The binder covered a mostly helical surface on a sequence from DNA-directed RNA polymerase subunit beta of Nocardia panacis. Alanines, valines and leucines from the target's C-terminal helix and a neighboring helix formed a nonpolar patch, bordered by arginine and lysine. All structures and outcomes here were predicted by computation, and none was measured.

Target sequence: METKADPADTSEARYTHYRNVFGLPATLDFGTGRITVRTSPSLGAVVMPADLGEWVRAHLTRASGGCPPIMCDPVSGRWTALVCPDTGRPDRDLYRKLGRLGVALIGVGLDVDLPTPALAGVEHRGWVVEPCEDAALPPWVVVSAAIGACVVRMALDA

Starting binder sequence: SVSKAVKKLIDKILAASGPDAGDRLLKQFRKDPKGVIEYLQKKKDKLSPLQSFAIDVIADNLDLFKAMLDSGSDKVDSLLDKLPN

Co-folded model of the target and the binder:
């Protein structure tokens, strides 16, 4: 019964865990305690509405490649999945269609907030699907295919 | 069943009020799936973003959808699990 045994849940401890256990290139802002990861050619982020996100999570959980890390933003209610971007030419038509669904890929060189310990009176992002130790991020093409399958399923079930 | 789900989608897309519209187009889908999909794609002004995206996915996987309809598959999940990743 050691409620004080959890003083180890700090932004610094989570930052270290993200980097050393999950292999995420996280940065800690010591002044605020915020933890971010910057998008790059090897790390991307996809933002989507929560209802679509839940369908995608369920679909990818059944898939052999597994589900990406997914976090929720309590203010917007939108979900963000971490992916490995493709290196190919952007498919502008696909991105336009995804945008109409509320799906957005975060551009390269932008910061994405990662969940931090709760601060008094401050709402934080939370994990819907936690990162896995030593797990590679799923390719964007896998996640975009999952979105397509889920959109068809939602349309057929409605 | 997959047949009932597809009929329901067609009815919603066409804003059809009669029970026969979905059945007629589903019957045509079995005979000419490409033609029916092209017709529905021309109705983009009447489609929600979800419906429009779904029709495009079906168009890209038409042989699979036709095969699943012809097989009498009971479950949409079986169909969706066979879409390429």
């Amino acid at each position: 019964m050691e409620t004080k045994a959890d003083p180890a849940d700090t932004s610094e401890a989570r930052y270290t865990h993200y980097r050393n256990v999950f292999g995420l290139p996280a940065t800690l802002d010591f002044g605020t305690g915020r933890i971010t990861v910057r998008t790059s050619p090897s790390l991307g982020a996809v933002v989507m509405p929560a209802d679509l996100g839940e369908w995608v999570r369920a679909h990818l959980t059944r898939a052999s490649g597994g589900c990406p890390p997914i976090m929720c933003d309590p203010v917007s209610g939108r979900w963000t999945a971490l992916v490995c971007p493709d290196t190919g030419r952007p498919d502008r038509d696909l991105y336009r269609k995804l945008g109409r669904l509320g799906v957005a890929l975060i551009g390269v060189g932008l910061d994405v907030d990662l969940p931090t310990p709760a601060l008094a009176g401050v709402e934080h992002r939370g994990w819907v699907v936690e990162p896995c130790e030593d797990a590679a991020l799923p390719p964007w093409v896998v996640v975009s295919a999952a979105i397509g399958a889920c959109v068809v399923r939602m349309a057929l079930d409605a | 069943s997959v047949s009932k789900a597809v009929k329901k989608l067609i009815d919603k897309i066409l804003a059809a009020s009669g029970p026969d519209a979905g059945d007629r187009l589903l019957k045509q889908f079995r005979k000419d799936p490409k033609g029916v999909i092209e017709y529905l794609q021309k109705k983009k002004d009447k489609l929600s973003p979800l419906q429009s995206f779904a029709i495009d996915v079906i168009a890209d996987n038409l042989d699979l959808f036709k095969a699943m309809l012809d097989s009498g598959s009971d479950k949409v999940d079986s169909l969706l699990d066979k879409l390429p990743n």

At the start, binder helix 4 lay across the patch, placing L50, F53, A54 and V57 around target V151 and V152. Helix 1 covered the target's C-terminal end, with binder A5 and L9 against target L156. On helix 5, binder L80 rested on target V152 and R153, while binder D77 and D81 paired with target R153 and R62, respectively.

The first variant combined D56->N, D81->Q and L83->I. The aspartates had formed salt bridges with target K97 and R62, and the leucine had touched target A149. Modeling suggested that the binder lost affinity. Its placement became uncertain; neutralizing acids that faced basic residues was a plausible cause, though no edit was tested alone.

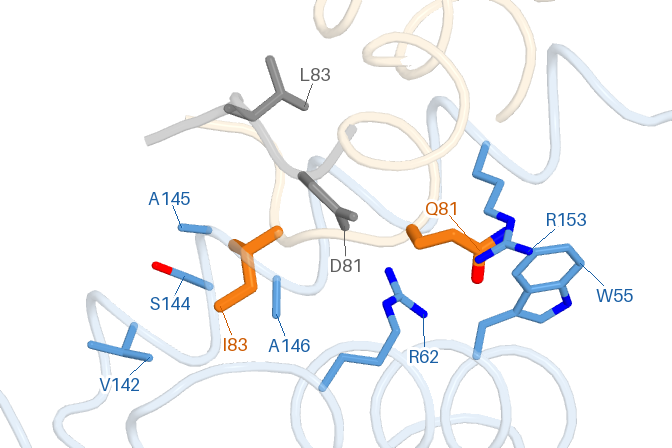
L83->I and D81->Q overlaid on the earlier pose near target R62, A145 and R153, with old side chains gray, new ones orange and target residues blue. Dashes in these pictures mark polar contacts in a single prediction; the discussion ignores those that don't recur across predictions.

K43->F changed a helix 3 lysine that had no lasting contact with the target. The edit was predicted to be a setback. No reliable binding arrangement emerged, and the contacts did not explain why.

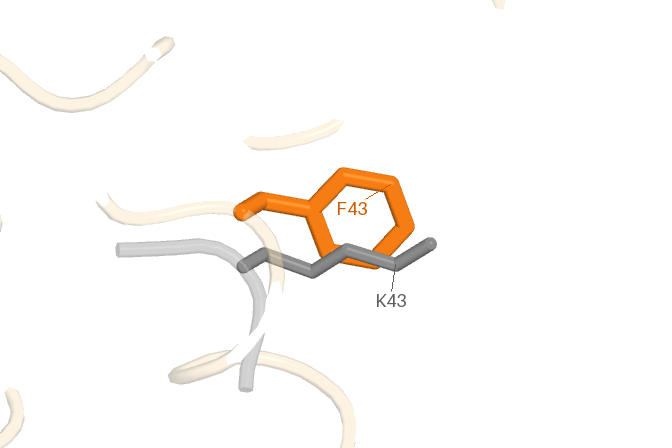
K43->F, with no target residue near enough to draw.

L50->I, D56->A and I58->R came together on helix 4. The leucine had lain against target V151, M154 and A155, the aspartate had paired with target K97, and the isoleucine had grazed target V152. Applied to the starting design, the edits disfavored predicted binding. The complex was poorly defined, perhaps because a salt bridge was removed or a charge was placed beside the nonpolar patch.

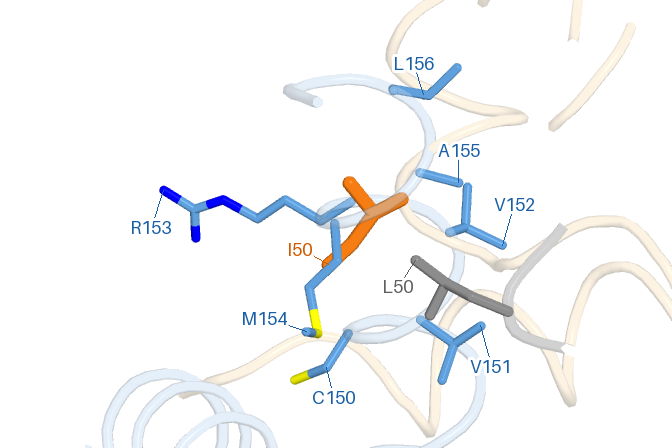
L50->I overlaid on the earlier pose, beside target V151, M154 and A155.

F53->M replaced a helix 4 ring that had touched target L94, K97, L98, L101 and V151. It appeared beneficial to modeled binding and was carried forward. Methionine kept only target L98, L101 and V151, suggesting that a flexible chain fitted between the target helices better than a broad, rigid ring.

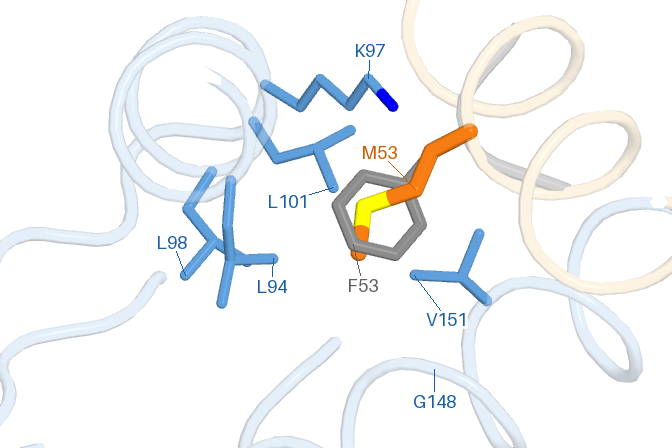
F53->M among target L94, K97, L98, L101 and V151.

L50->Q, M53->K and V57->T altered the helix 4 face that had covered target L98, L101 and much of the C-terminal helix. This variant was predicted to bind far more loosely than the best design so far. It could not be placed reliably, probably because burying polar and charged groups against hydrocarbon strips them of water without supplying new partners.

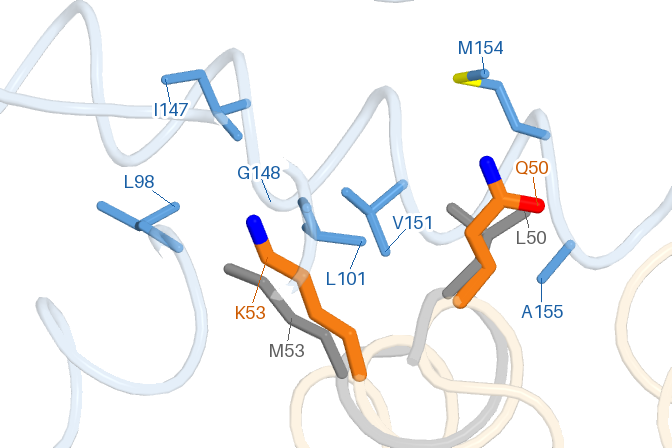
L50->Q and M53->K overlaid on the earlier pose, near target L98, L101, V151 and M154.

The next variant carried M53->W, L80->G and L83->V. The methionine had sat between the target helices, and the leucines had covered target V152, R153 and A149. The computed effect on binding was strongly detrimental. With no dependable structure, crowding by tryptophan and a cavity or weakened helix from glycine were both possible explanations.

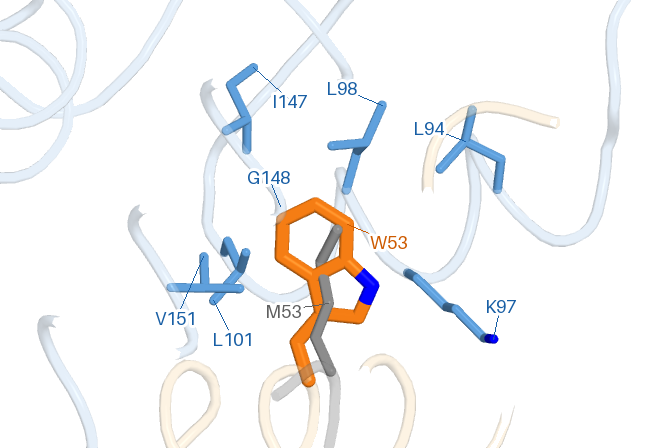
M53->W among target L94, L98, L101 and V151.

L9->I, L50->Q and D77->E changed residues that had met, respectively, target L156, the patch around target M154, and target R153. Modeling suggested a large loss of affinity. The new contacts were uncertain. Glutamine at binder position 50 again accompanied a steep decline, consistent with a nonpolar preference there, although it was never isolated.

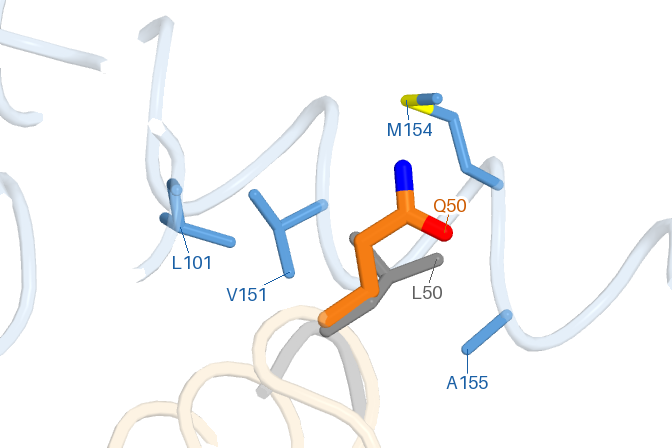
L50->Q facing target L101, V151, M154 and A155.

L50->I, Q51->L and M68->A all lay on helix 4, and only the old leucine had steadily touched the target, at L101, V151, M154 and A155. The combination was predicted to be a large improvement and became the best design so far. Isoleucine kept those partners, binder L51 brushed target A155, and binder A68 made no steady contact. Elsewhere, binder K8 and K12 settled against target L156 and A155, while binder A54 left target V151. A closer fit around the target's helix end may have helped, but no single edit could be credited.

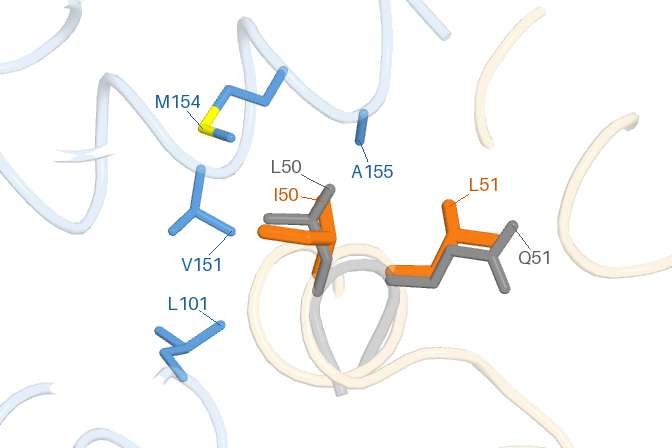
L50->I and Q51->L near target L101, V151, M154 and A155.

G18->I, L69->I and P84->S followed. Neither the loop glycine nor the helix 4 leucine had a steady target partner, and the tail proline had only skimmed target A145. Applied to the best design so far, these edits favored predicted binding, and all were kept. Serine still skimmed target A145 and neither isoleucine engaged the target, so the contacts left the gain unexplained.

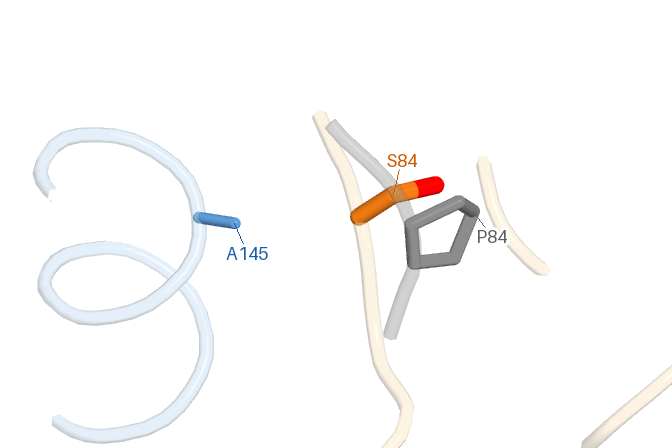
P84->S beside target A145.

I50->E put an acid where isoleucine had met target L101, V151, M154 and A155. It appeared detrimental to modeled binding. Glutamate retained only target L101, and binder A54 lost target V152. This isolated edit supported the inference that the site suited hydrocarbon better than a charged group.

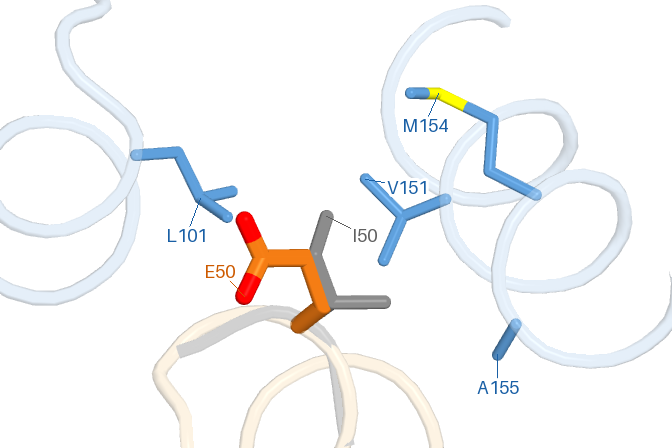
I50->E facing target L101, V151, M154 and A155.

L9->E, L47->I and V57->I were tried together. Binder L9 had rested on target A155 and L156, binder L47 had grazed target R100 from a loop, and binder V57 had fitted against target G148 and V152. The variant was expected to bind much more loosely. Its orientation was unresolved; charge against nonpolar residues, or extra bulk close to the target backbone at G148, could have been responsible.

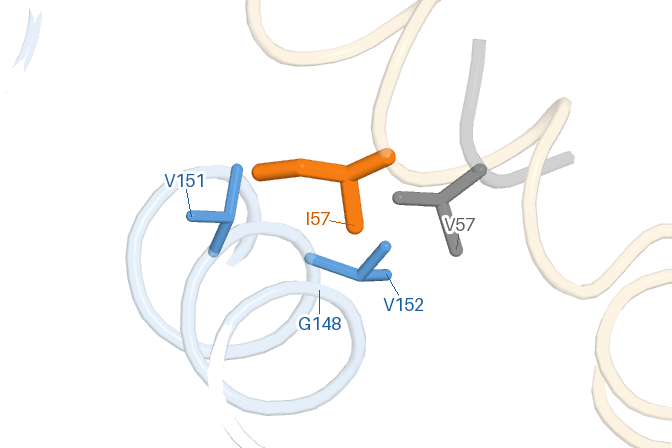
V57->I overlaid on the earlier pose, near target G148, V151 and V152.

K8->E, L80->F and D81->K reversed charges and added a ring. The lysine had hydrogen-bonded to the backbone of target L156, the leucine had touched target V152 and R153, and the aspartate had bridged target R62 and R153. The predicted effect on binding was severely detrimental. No trustworthy complex resulted, and repulsion between the new lysine and the target arginines was one likely contributor.

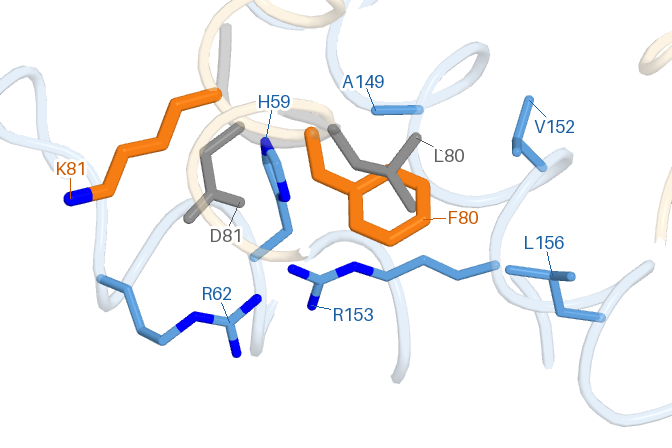
L80->F and D81->K near target R62, V152 and R153.

K44->Y replaced a helix 3 lysine that had sat near the similarly charged target K97. Modeling suggested that the binder lost much of its affinity. Tyrosine found no steady partner, and binder K8, L9 and I50 lost their packing against target L156, A155 and L101, respectively. Any relief of repulsion was apparently outweighed by changes across the interface.

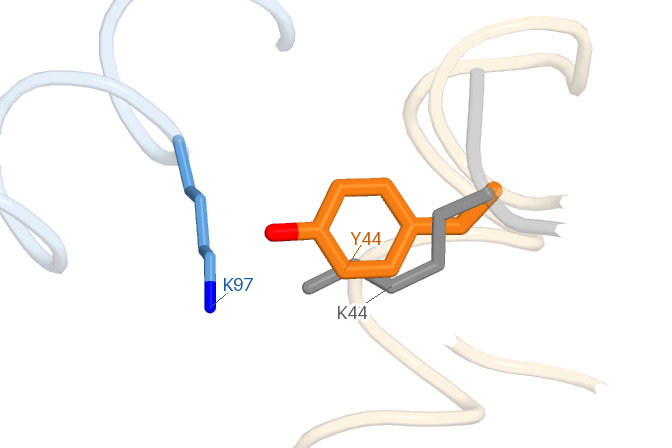
K44->Y near target K97.

K8->W, L9->W and L47->D changed the helix 1 residues around target A155 and L156, and the loop leucine beside target R100. This was predicted to be a major setback. The binder had no well-defined position, possibly because adjacent tryptophans were too bulky for the target's helix end, though the aspartate could also have contributed.

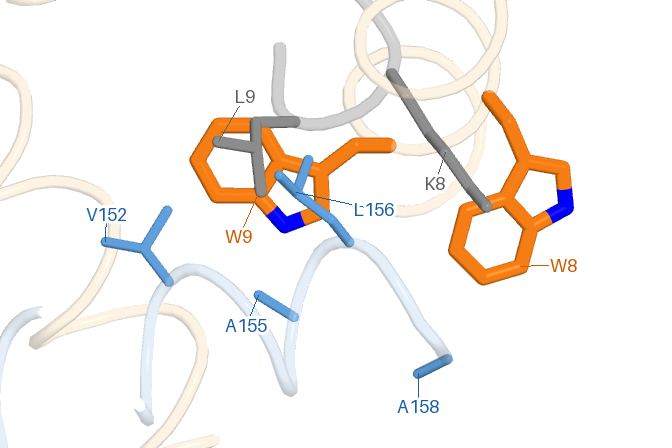
K8->W and L9->W near target V152, A155, L156 and A158.

M53->L exchanged the methionine lying against target L98, L101 and V151 for a branched residue of similar size. Applied to the best design so far, it disfavored computed binding. Leucine kept target L101 and V151 but traded target L98 for K97. Since phenylalanine had also fared worse, methionine's slender, adaptable shape probably mattered beyond its nonpolar character.

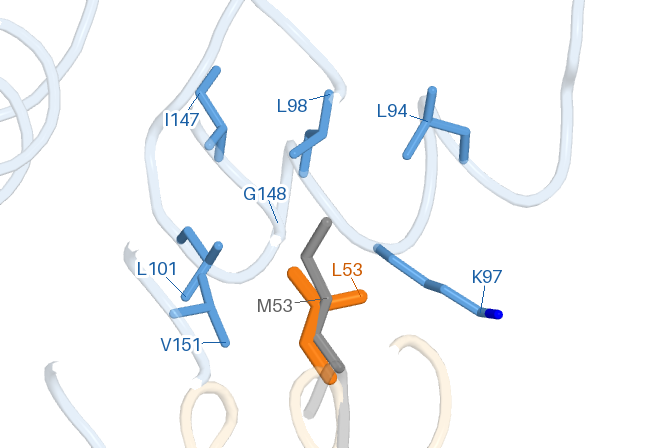
M53->L among target K97, L98, L101 and V151.

K8->R, K44->D and N85->G came next. Binder K8 and N85 had hydrogen-bonded to the target backbone at L156 and S144, and binder K44 had neighbored target K97. The set appeared detrimental to predicted binding. Yet arginine preserved the lysine's contacts, aspartate formed salt bridges with target K97 and R100, and binder S84 settled onto target A145 and A146. Glycine lost the terminal hydrogen bond, but the decline could not be assigned to one edit.

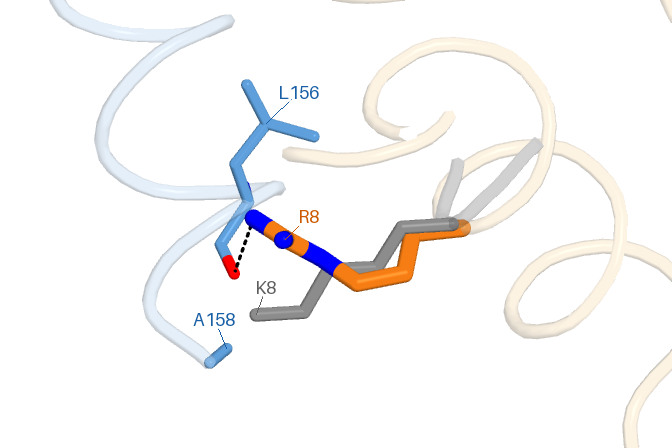
K8->R beside target L156 and A158.

L80->M altered the helix 5 leucine on target V152 and R153. The variant was predicted to bind far more loosely. Methionine kept both partners, and binder L51, S52 and A54 gained contacts with target A155, R100 and V151. However, binder K8 lost its hold on target L156, and binder D77 lost its backbone hydrogen bond with target R153. Leucine's shape may have helped seat the whole binder.

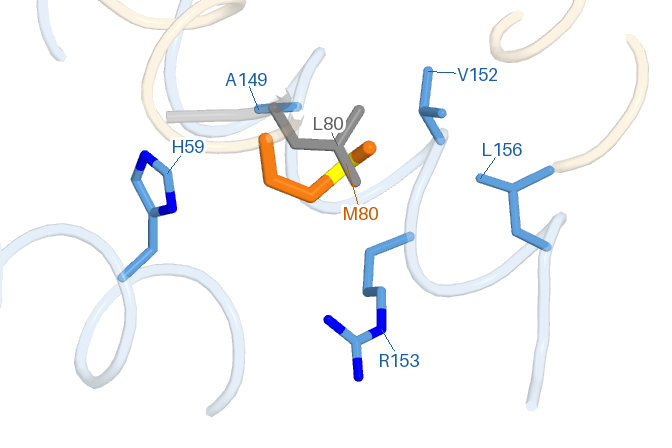
L80->M near target A149, V152, R153 and L156.

K44->P placed a proline in helix 3, where lysine had approached target K97. The computed effect on binding was strongly detrimental. Backbone hydrogen bonds appeared between binder P44 and target R100 and between binder K12 and target L156, but binder I50 lost target L101. Tyrosine had cost the same contact, hinting that this position influenced how helix 4 sat.

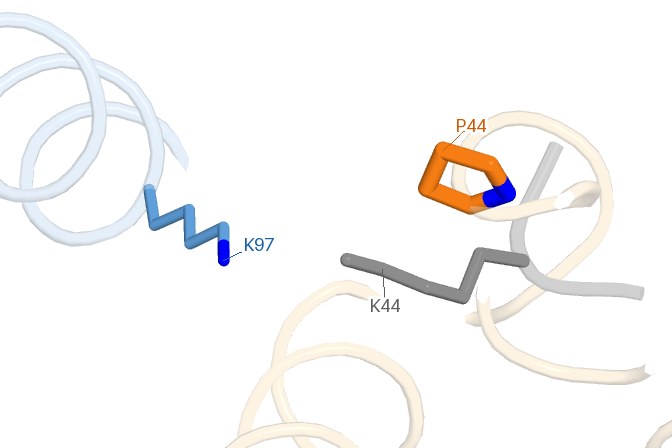
K44->P near target K97.

The best design overall was the ninth variant, carrying G18->I, L50->I, Q51->L, F53->M, M68->A, L69->I and P84->S. It was predicted to bind far better than the starting design, through a confidently modeled interface.

Final binder sequence: SVSKAVKKLIDKILAASIPDAGDRLLKQFRKDPKGVIEYLQKKKDKLSPILSMAIDVIADNLDLFKAAIDSGSDKVDSLLDKLSN

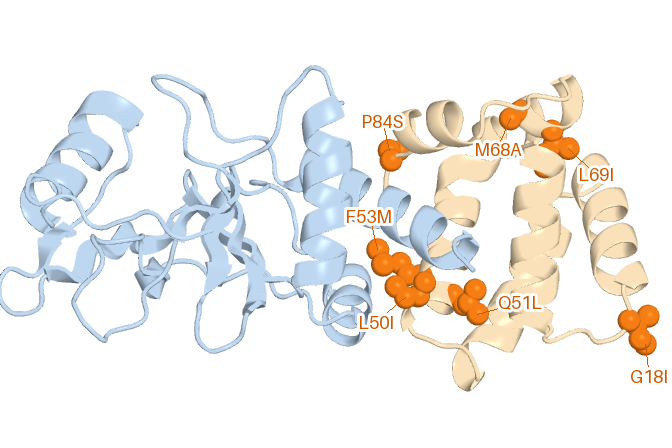
The final complex, with the target pale blue, the binder pale orange and side chains that differ from the start as orange spheres.

The predictions favored a closely fitted nonpolar center: flexible methionine at binder position 53 against target L98, L101 and V151, a branched hydrocarbon such as isoleucine at binder position 50, and leucine at binder position 80 against target V152 and R153. Binder L9 and V57 extended this surface. Around it, binder D56, D77 and D81 matched target K97, R153 and R62, and binder K8 held the backbone of target L156, although these supporting positions were tested only in combinations. The predictions also favored keeping binder K44 despite its positive neighbor, along with binder K43. They argued against polar groups in the center, large rings at closely packed positions, and removing or reversing the acids that faced the target's basic rim.